Reading an antibody interface one round at a time

The target is a reverse transcriptase RNase H-like domain-containing protein from Chenopodium quinoa, possibly a single domain of it: MTPPLLSKTADGKSLQLYLAVSTQAVSAVLAREAESQQLPVYYISKTLLSVETRYSSLEKLVLALVVASRKIRHYFETHPIVVKTNYSVKVVLRRPELTG

The starting binder is an antibody Fv: VH: DVQLQESGPSLVKPSQTLSLTCSVTGDSITSRSWSWIRKFPGNRLEYMGYVRSSGNARYNPSLKSRISITRDTSKNQYYLDLNSVTTEDTATYYCANGNLEYWGQGTLVTVSA VL: DIVLTQSPATLSVTPGNSVSLSCRASQSEHVVPHWYQQKSHESPRLLIKYTFVLMSGIPSRFSGSGSGTDFTLSINSVETEDFGMYFCQQTSERSTTFGGGTKLEIK

Modelled complex:
């Protein structure tokens, strides 16, 4: 599976990672916010396993971030990632932790 | 807070140029992209184009050579010019920022003989 | 250009009931639509960006979902202030387009 086409941007430009959770799914969108326009780069949605549906909202947000970081690891390694959630929490990530 | 306000004529004759102004407060027009959108009778929205922070503009291909979006950074305003209008250009015209989060109130422009 | 097809064109609902509004994209790649509400004599209001991100100040009865070509705006327990037009919108490197809209009206 080829990753979505990304326009040629200089490494180090900030990308925005939007996370959302529901009772049955977690979702993530990686977007490039150049010149105040927001262009989607990558989209992930995961239907939660039965056990995962019982996680707290915070635990689901952590799951969403883990799923996203695995799918888009290259972008985490080459760009600062600003994480945005429904709780209005902003986190800048440059090198995700690779602990299992 | 970013605020946008459209101004210009409410009536334009066919074949003339429709010219509108968007006045922006709460932000510099050089800091982001700025857009024009119109809503036709019947509630159909059409994205018309935008001007980038660099001053370069991009246009909906359907409007092709009829449209021009420019700006005056000293007045913190940007403009829409739509040439050779017909009655089919009758619409409410909105200005908005590039990600379409902040919109003006809209101005109805009627094209009629 | 990416065409967004919204259905139904008009949706009649009794306040208190829940509804779902459909937005279908002509292609699946790079389509993560946003949702707008427009009430009579008002400007469009951004409700949800990137399919599922609820904007600040928007009631939690609104939610978005979907993937691929099929996207949904859901409203749990419709309130009288929710009636009006709803539009989906996408931006790609090639174009910015809106769906044709769904009118939500009182039954």
């Amino acid at each position: 599976m080829t990753p979505p086409l990304l326009s040629k941007t200089a490494d180090g430009k900030s990308l925005q990672l939007y996370l959302a959770v529901s009772t049955q799914a977690v979702s993530a969108v990686l977007a490039r916010e150049a010149e105040s326009q927001q262009l989607p780069v990558y989209y992930i949605s995961k239907t939660l396993l039965s056990v995962e549906t019982r996680y707290s909202s915070l635990e689901k947000l952590v799951l969403a971030l883990v799923v996203a970081s695995r799918k888009i690891r290259h972008y985490f390694e080459t760009h600062p990632i600003v994480v945005k959630t429904n709780y209005s929490v902003k986190v800048v990530l440059r090198r995700p932790e690779l602990t299992g | 807070d970013v605020q946008l306000q459209e101004s210009g004529p409410s009536l334009v004759k066919p074949s003339q140029t429709l010219s509108l102004t968007c006045s922006v407060t709460g932000d510099s027009i050089t800091s982001r992209s700025w857009s024009w959108i119109r809503k036709f009778p019947g509630n159909r929205l059409e994205y018309m184009g935008y001007v980038r922070s660099s001053g370069n503009a991009r246009y909906n291909p359907s409007l092709k050579s009829r449209i021009s979006i420019t700006r005056d950074t000293s007045k913190n305003q940007y403009y829409l010019d739509l040439n050779s209008v017909t009655t089919e250009d009758t619409a409410t015209y909105y200005c908005a920022n590039g990600n379409l989060e902040y919109w003006g109130q809209g101005t109805l422009v009627t094209v009629s003989a | 250009d990416i065409v967004l097809t919204q259905s139904p064109a008009t949706l009649s609902v009794t306040p208190g009931n829940s509804v779902s509004l459909s937005c279908r994209a002509s292609q699946s790649e790079h389509v993560v639509p946003h949702w707008y509400q427009q009430k009579s004599h008002e400007s469009p209001r951004l409700l949800i960006k990137y399919t599922f991100v609820l904007m600040s100040g928007i009631p939690s009865r609104f939610s978005g979902s979907g993937s691929g070509t099929d996207f949904t705006l859901s409203i749990n327990s419709v309130e009288t202030e929710d009636f009006g037009m709803y539009f989906c919108q996408q931006t790609s490197e090639r174009s910015t387009t809106f769906g044709g809209g769904t009118k939500l009206e009182i039954k």

Numbering runs sequentially along each chain. Binder residues carry VH or VL; all others belong to the target. The site is mostly strands, where VL CDR-L2 lies against Tyr18, Val29 and Tyr43, and CDR-L1 reaches Pro40. VH meets the loop at Glu35 and Ser36 and the strand that follows. Every structure and binding outcome here is computed, not measured.

What does glutamine in place of VL Glu93 do? Prediction: affinity is about the same. This CDR-L3 residue only grazes Ser7, Arg32 and Leu39, and the neutral amide settles against Ser7. Its charge seems to matter little.

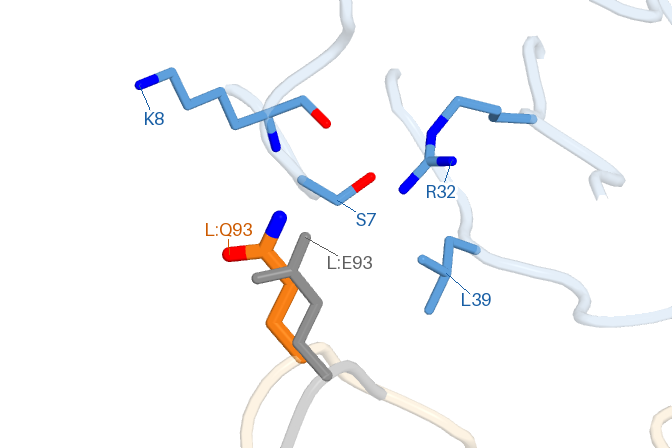
VL Glu93 to glutamine near Ser7, Arg32 and Leu39, with the old side chain gray, the new one orange and the target blue. These views use one predicted model apiece and draw its polar contacts as dashes; only those that persist from model to model count as bonds in the text.

How about tyrosine in place of VH Arg32, in CDR-H1? Prediction: the design comes out level. Arginine rests on Ser36, and the ring adds Glu35 without evident benefit.

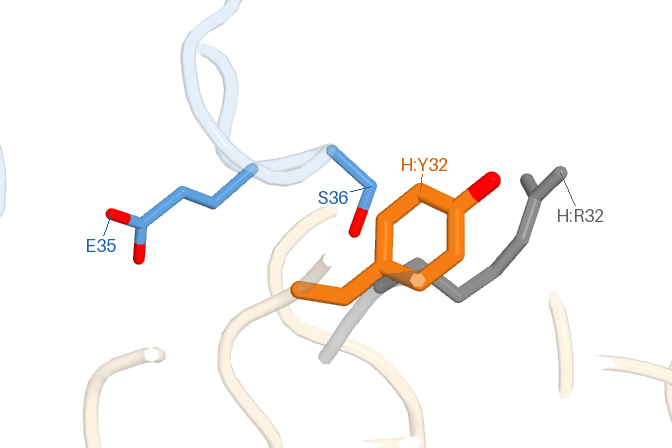
VH Arg32 to tyrosine, beside Glu35 and Ser36.

What follows from glycine in place of VL His30, in CDR-L1? Prediction: little change in affinity. A hydrogen bond to the Leu5 backbone disappears, leaving a faint touch on Leu6, so that bond appears dispensable.

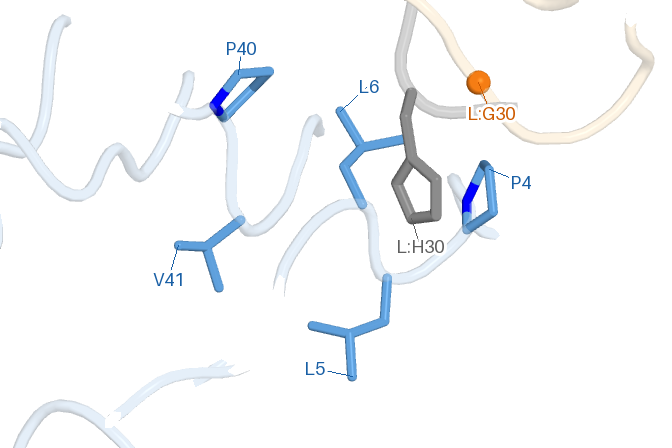
VL His30 to glycine, near Pro4, Leu5 and Leu6.

Now consider tyrosine in place of VL Val53, in CDR-L2: what happens? Prediction: the mutation is expected to enhance affinity. Valine reaches only Tyr18. Tyrosine keeps that contact, extends to Lys84 and Thr85, and hydrogen bonds to the Thr85 backbone, while VL Lys49 gains a salt bridge with Glu33. A long ring with a polar tip seems well suited to spanning this surface. This design becomes the running best.

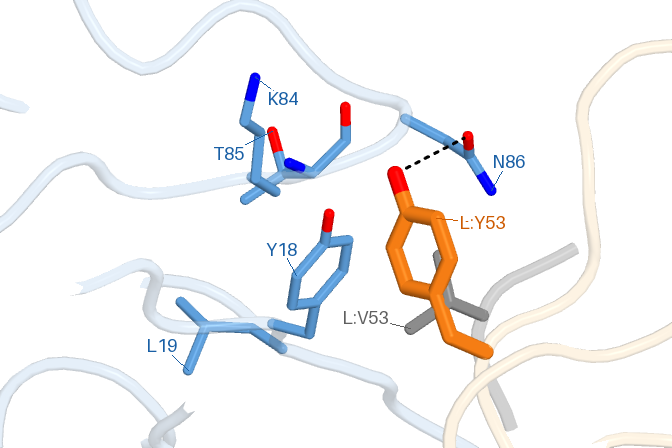
VL Val53 to tyrosine, among Tyr18, Lys84 and Thr85.

What of tryptophan in place of VL Tyr50, also in CDR-L2? Prediction: affinity is essentially unchanged. Both rings cover Tyr18, Val29 and Ala31. Tryptophan gives up the hydrogen bond to Glu33 but spreads over Gln38, Leu39 and Pro40, perhaps an even trade. Tyrosine stays.

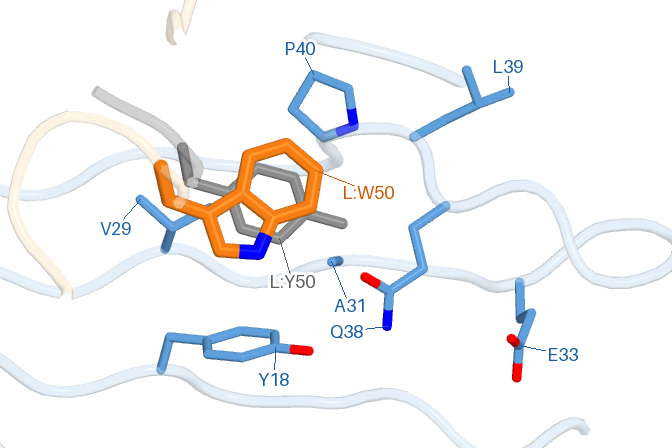
VL Tyr50 to tryptophan, with Tyr18, Val29, Glu33 and Pro40.

How does alanine in place of VL Tyr53 fare? Prediction: it is a poorer predicted binder than the running best. The methyl group touches only Tyr18, losing Lys84, Thr85 and the backbone hydrogen bond. That supports the idea that tyrosine's reach matters.

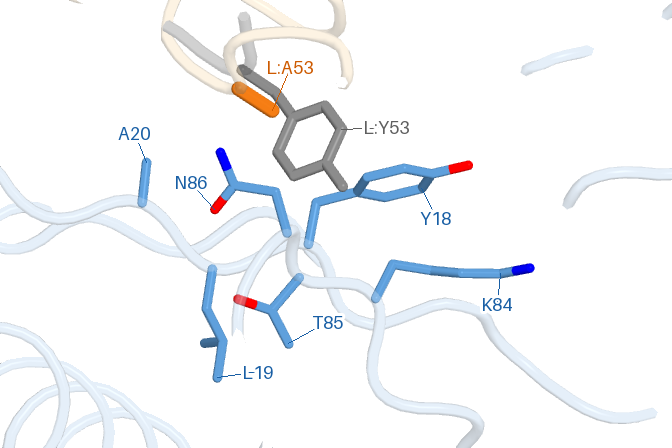
VL Tyr53 to alanine, facing Tyr18, Lys84 and Thr85.

What happens with leucine in place of VL Val32 and arginine in place of VL Ser92? Prediction: the pair comes out ahead. In CDR-L1, valine contacts Pro40, whereas the longer leucine also meets Val29 and Tyr43, a largely nonpolar patch. In CDR-L3, serine skims Leu39 and arginine finds no lasting partner. VL Leu54 also gains a backbone hydrogen bond to Asn86. Leucine offers the more obvious explanation, but neither mutation is tested alone. Both join the running best.

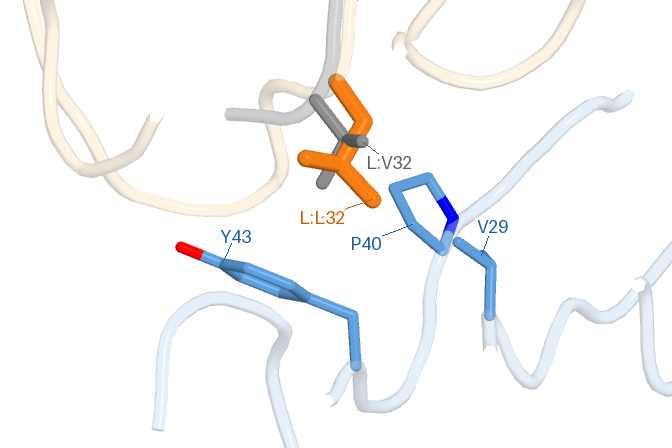
VL Val32 to leucine, against Val29, Pro40 and Tyr43.

What does glycine in place of VH Arg32 bring? Prediction: no appreciable shift in affinity. By now the arginine has no consistent target contact, and glycine has none either.

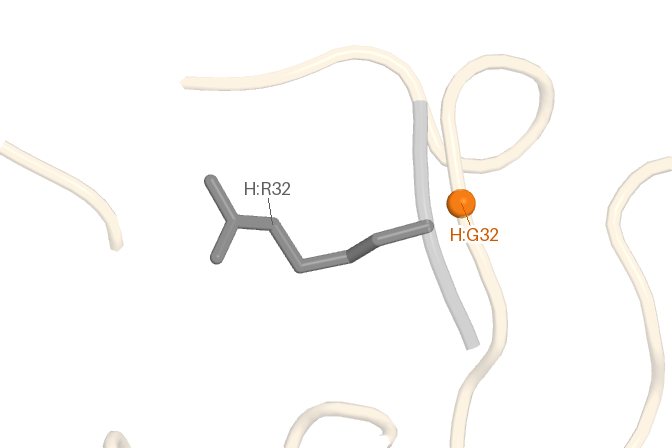
VH Arg32 to glycine, with no target residue close enough to draw.

Suppose we put phenylalanine in place of VL Tyr50 and threonine in place of VL Phe52? Prediction: predicted affinity is lower. The new ring retains most of the packing but cannot hydrogen bond to Glu33, and the VL Lys49 salt bridge goes too. Threonine, in CDR-L2, exchanges aromatic packing on Ser27, Val29, Tyr43 and Ser45 for a hydrogen bond to Ser27. Either mutation could be responsible, and both are dropped.

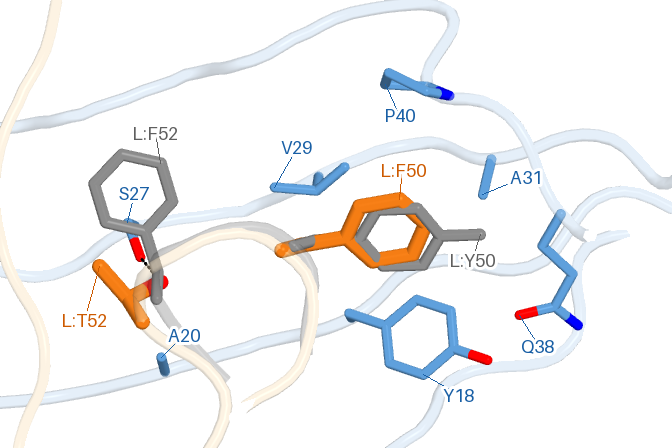
VL Tyr50 to phenylalanine and VL Phe52 to threonine, near Tyr18, Ser27 and Val29.

Where does arginine in place of VL Tyr53 lead? Prediction: the design falls far behind. Tyrosine lies on Tyr18, Leu19, Lys84 and Thr85, with hydrogen bonds to Thr85 and Asn86. With arginine, no reliable pose emerges, so there are no new contacts to interpret. A positive charge near Lys84 might be unwelcome, but that is conjecture.

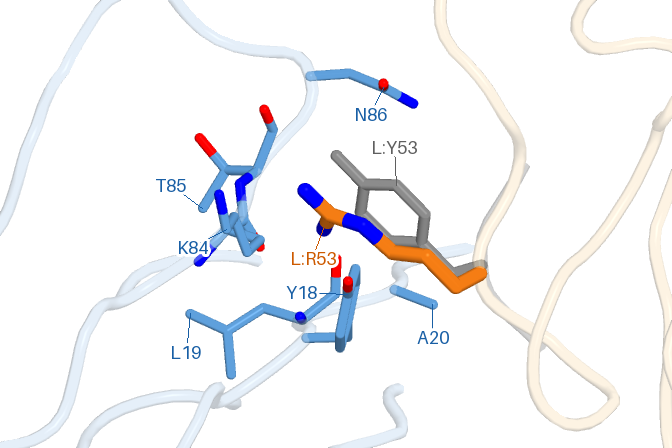
VL Tyr53 to arginine, laid onto the earlier design's pose near Tyr18, Lys84 and Thr85.

What about lysine in place of VL Leu32 together with leucine in place of VL Phe52? Prediction: the pair is expected to reduce affinity sharply. Lysine keeps Pro40 and Tyr43, while leucine keeps only Tyr43, so both positions let go of Val29. Thinner packing and a charge on a nonpolar patch are plausible causes that this round cannot separate.

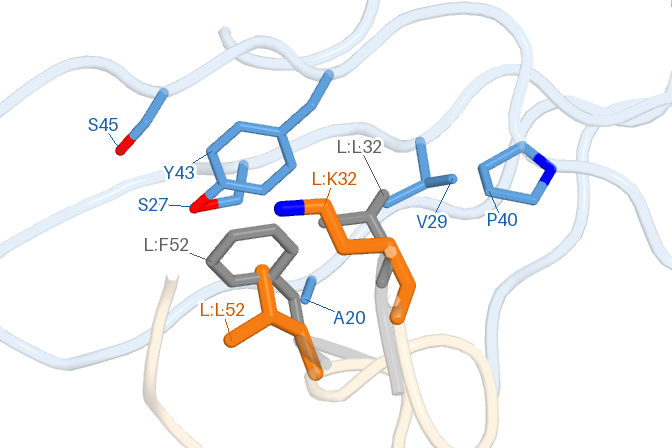
VL Leu32 to lysine and VL Phe52 to leucine, around Val29, Pro40 and Tyr43.

How does the complex respond to asparagine in place of VL Ser28 and tyrosine in place of VL His34, both in CDR-L1? Prediction: the mutations are predicted to destabilize it greatly. Neither residue at VL 28 holds the target. Tyrosine presses on Gln38, which histidine hardly reaches, and the pose moves, with VL Lys49 and VL Tyr50 losing their bonds to Glu33. The larger ring may crowd the interface, though it is not tested alone.

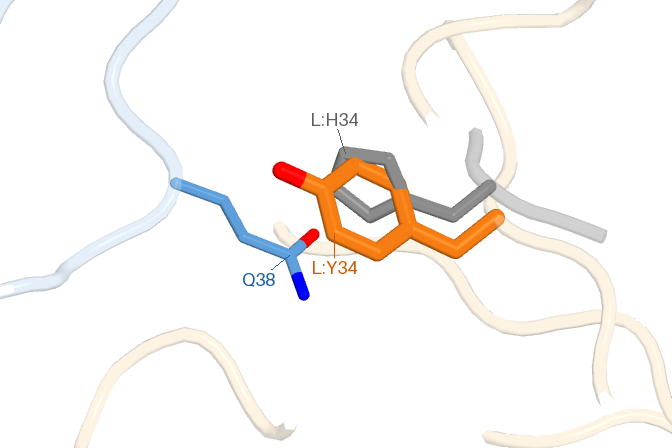
VL His34 to tyrosine, beside Gln38.

What comes of methionine in place of VL Tyr53? Prediction: this is a far poorer predicted binder. Methionine keeps Tyr18 and Leu19 but lies toward Ala20 and Ser27 through Val29, leaving Lys84, Thr85 and Asn86. It lacks both ring and hydroxyl, though the contacts do not explain why the loss is larger than with alanine.

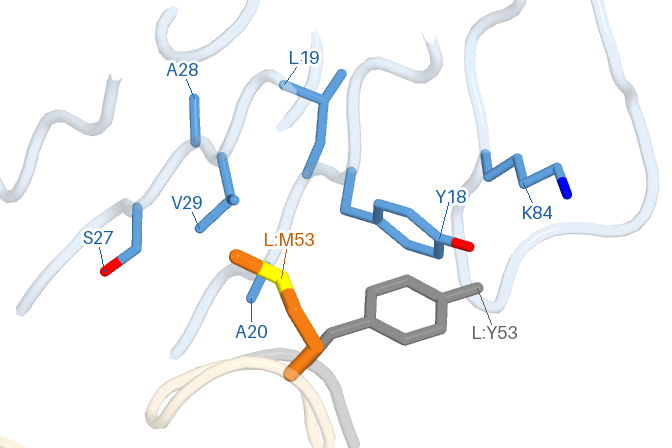
VL Tyr53 to methionine, near Tyr18, Leu19, Ser27 and Val29.

And phenylalanine in place of VH Asn99, with methionine in place of VL His30? Prediction: predicted affinity is higher. In CDR-H3, asparagine touches only Gln38, whereas the ring lies along Glu33 and Glu35 through Gln38. Histidine, by now on Pro4 and Leu39, gives way to a flexible nonpolar chain running along Pro40 through Tyr43. VL Thr91 also gains a hydrogen bond to the Gln38 backbone. Broader packing at either position may account for the gain, and both mutations enter the running best.

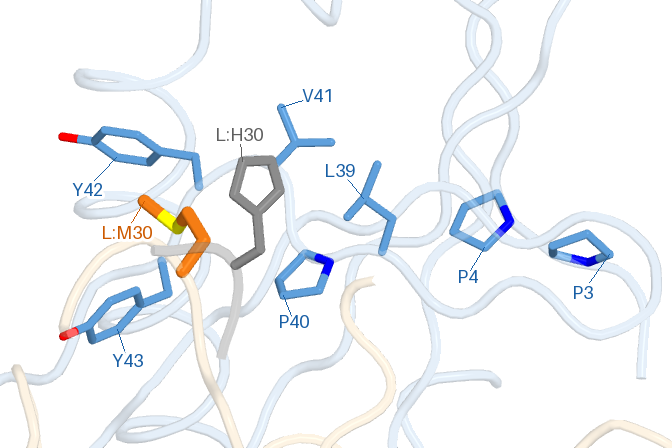
VL His30 to methionine, with Pro4, Leu39 and Pro40 through Tyr43.

What results from leucine in place of VH Phe99 and arginine in place of VL Lys49? Prediction: the pair is expected to reduce affinity. Leucine covers only Ser36 and Gln38. Arginine, in the framework, preserves the packing and hydrogen bond with Tyr18 but loses the Glu33 salt bridge despite having the same charge. Both positions release Glu33, and their shares of the cost are unknown.

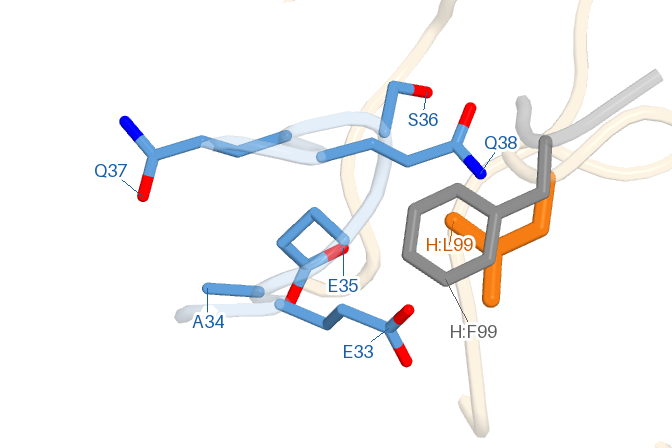
VH Phe99 to leucine, along Glu33 through Gln38.

What if we take aspartate in place of VH Ser53 and phenylalanine in place of VL Tyr50? Prediction: the design comes out behind. The CDR-H2 serine hydrogen bonds to Glu35, while aspartate makes no stable contact, possibly because like charges repel. Phenylalanine again loses the bond to Glu33, and VL Met30 slips off Tyr42 and Tyr43. A new salt bridge from VH Arg58 to Glu35 apparently does not compensate.

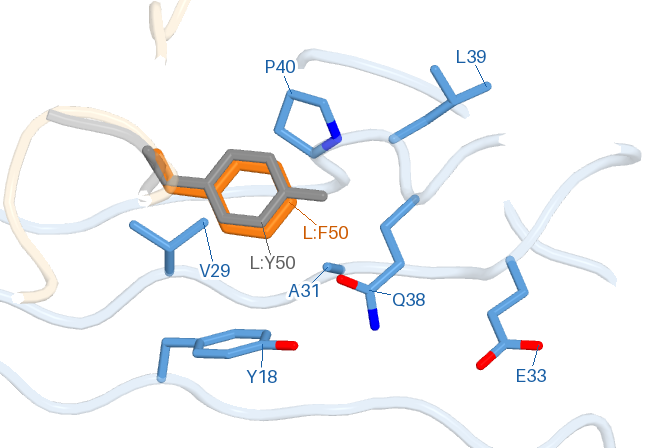
VL Tyr50 to phenylalanine, with Tyr18, Val29, Glu33 and Pro40.

How do alanine in place of VL Leu32 and asparagine in place of VL Tyr50 affect the complex? Prediction: together they are predicted to destabilize it severely. Alanine retains only Pro40 and asparagine only Val29, and the binder shifts on the target. Shrinking both side chains probably hollows out the central packing.

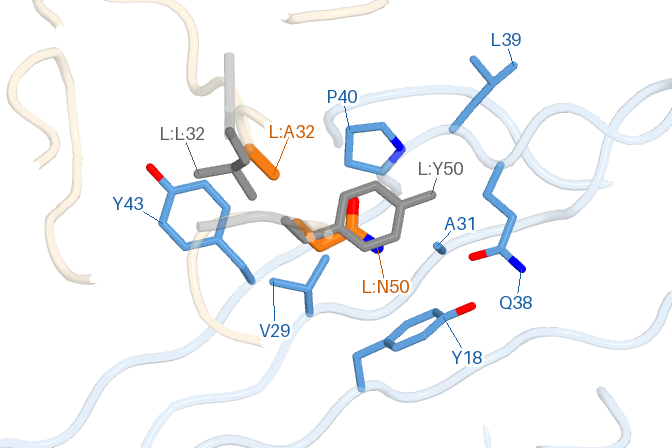
VL Leu32 to alanine and VL Tyr50 to asparagine, around Tyr18, Val29, Pro40 and Tyr43.

What does glycine in place of VH Ser53 change? Prediction: affinity holds about steady. The hydrogen bonds to Glu35 vanish, including one from VH Ser33, so they seem to contribute little. The earlier setback with aspartate therefore more likely reflects its charge or the accompanying phenylalanine. Serine stays.

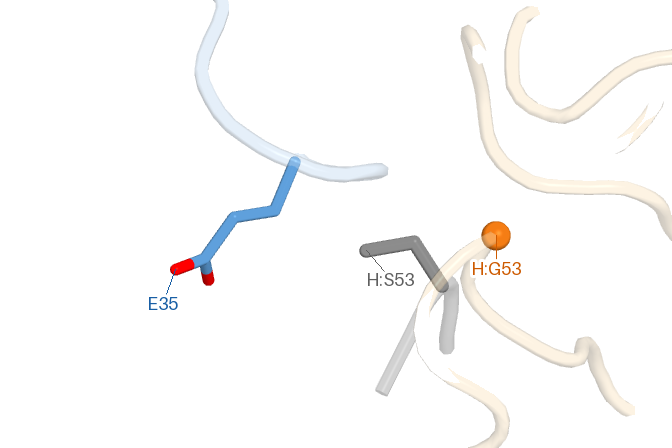
VH Ser53 to glycine, beside Glu35.

The overall best carries VH Phe99 and VL Met30, Leu32, Tyr53 and Arg92. It is a far better predicted binder than the start, with a confidently modelled interface: VH: DVQLQESGPSLVKPSQTLSLTCSVTGDSITSRSWSWIRKFPGNRLEYMGYVRSSGNARYNPSLKSRISITRDTSKNQYYLDLNSVTTEDTATYYCANGFLEYWGQGTLVTVSA VL: DIVLTQSPATLSVTPGNSVSLSCRASQSEMVLPHWYQQKSHESPRLLIKYTFYLMSGIPSRFSGSGSGTDFTLSINSVETEDFGMYFCQQTRERSTTFGGGTKLEIK

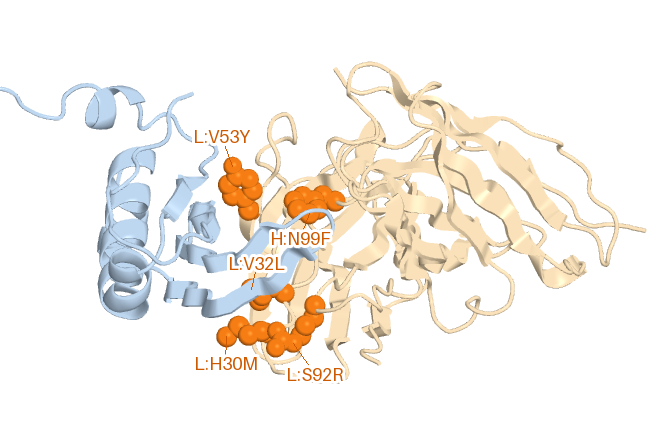
The final complex, with the target pale blue, the binder pale orange and side chains that differ from the start as orange spheres.

So what does this target want? The predictions favor broad aromatic and nonpolar cover of its strands. The clearest preference is tyrosine at VL 53, spanning Tyr18 to Thr85 and bonding to the backbone there; valine, alanine, methionine and arginine all trail it. At VL 50, tyrosine or tryptophan suits the surface of Tyr18, Val29 and Ala31.

Paired mutations give less certain support to VL Leu32 and VL Phe52 over Val29 and Tyr43, VL Met30 along Pro40 through Tyr43, VH Phe99 along Glu33 through Gln38, and VL Lys49 opposite Glu33. VL Arg92 ends up against Leu39, but its contribution is unknown.

The predictions argue against shrinking the central side chains, placing positive charge at VL 32 or VL 53 and, more tentatively, adding bulk at VL 34 or an acid facing Glu35. VH 32 and VL 93 tolerate the changes tried, and peripheral hydrogen bonds to Leu5 and Glu35 can be lost at little predicted cost.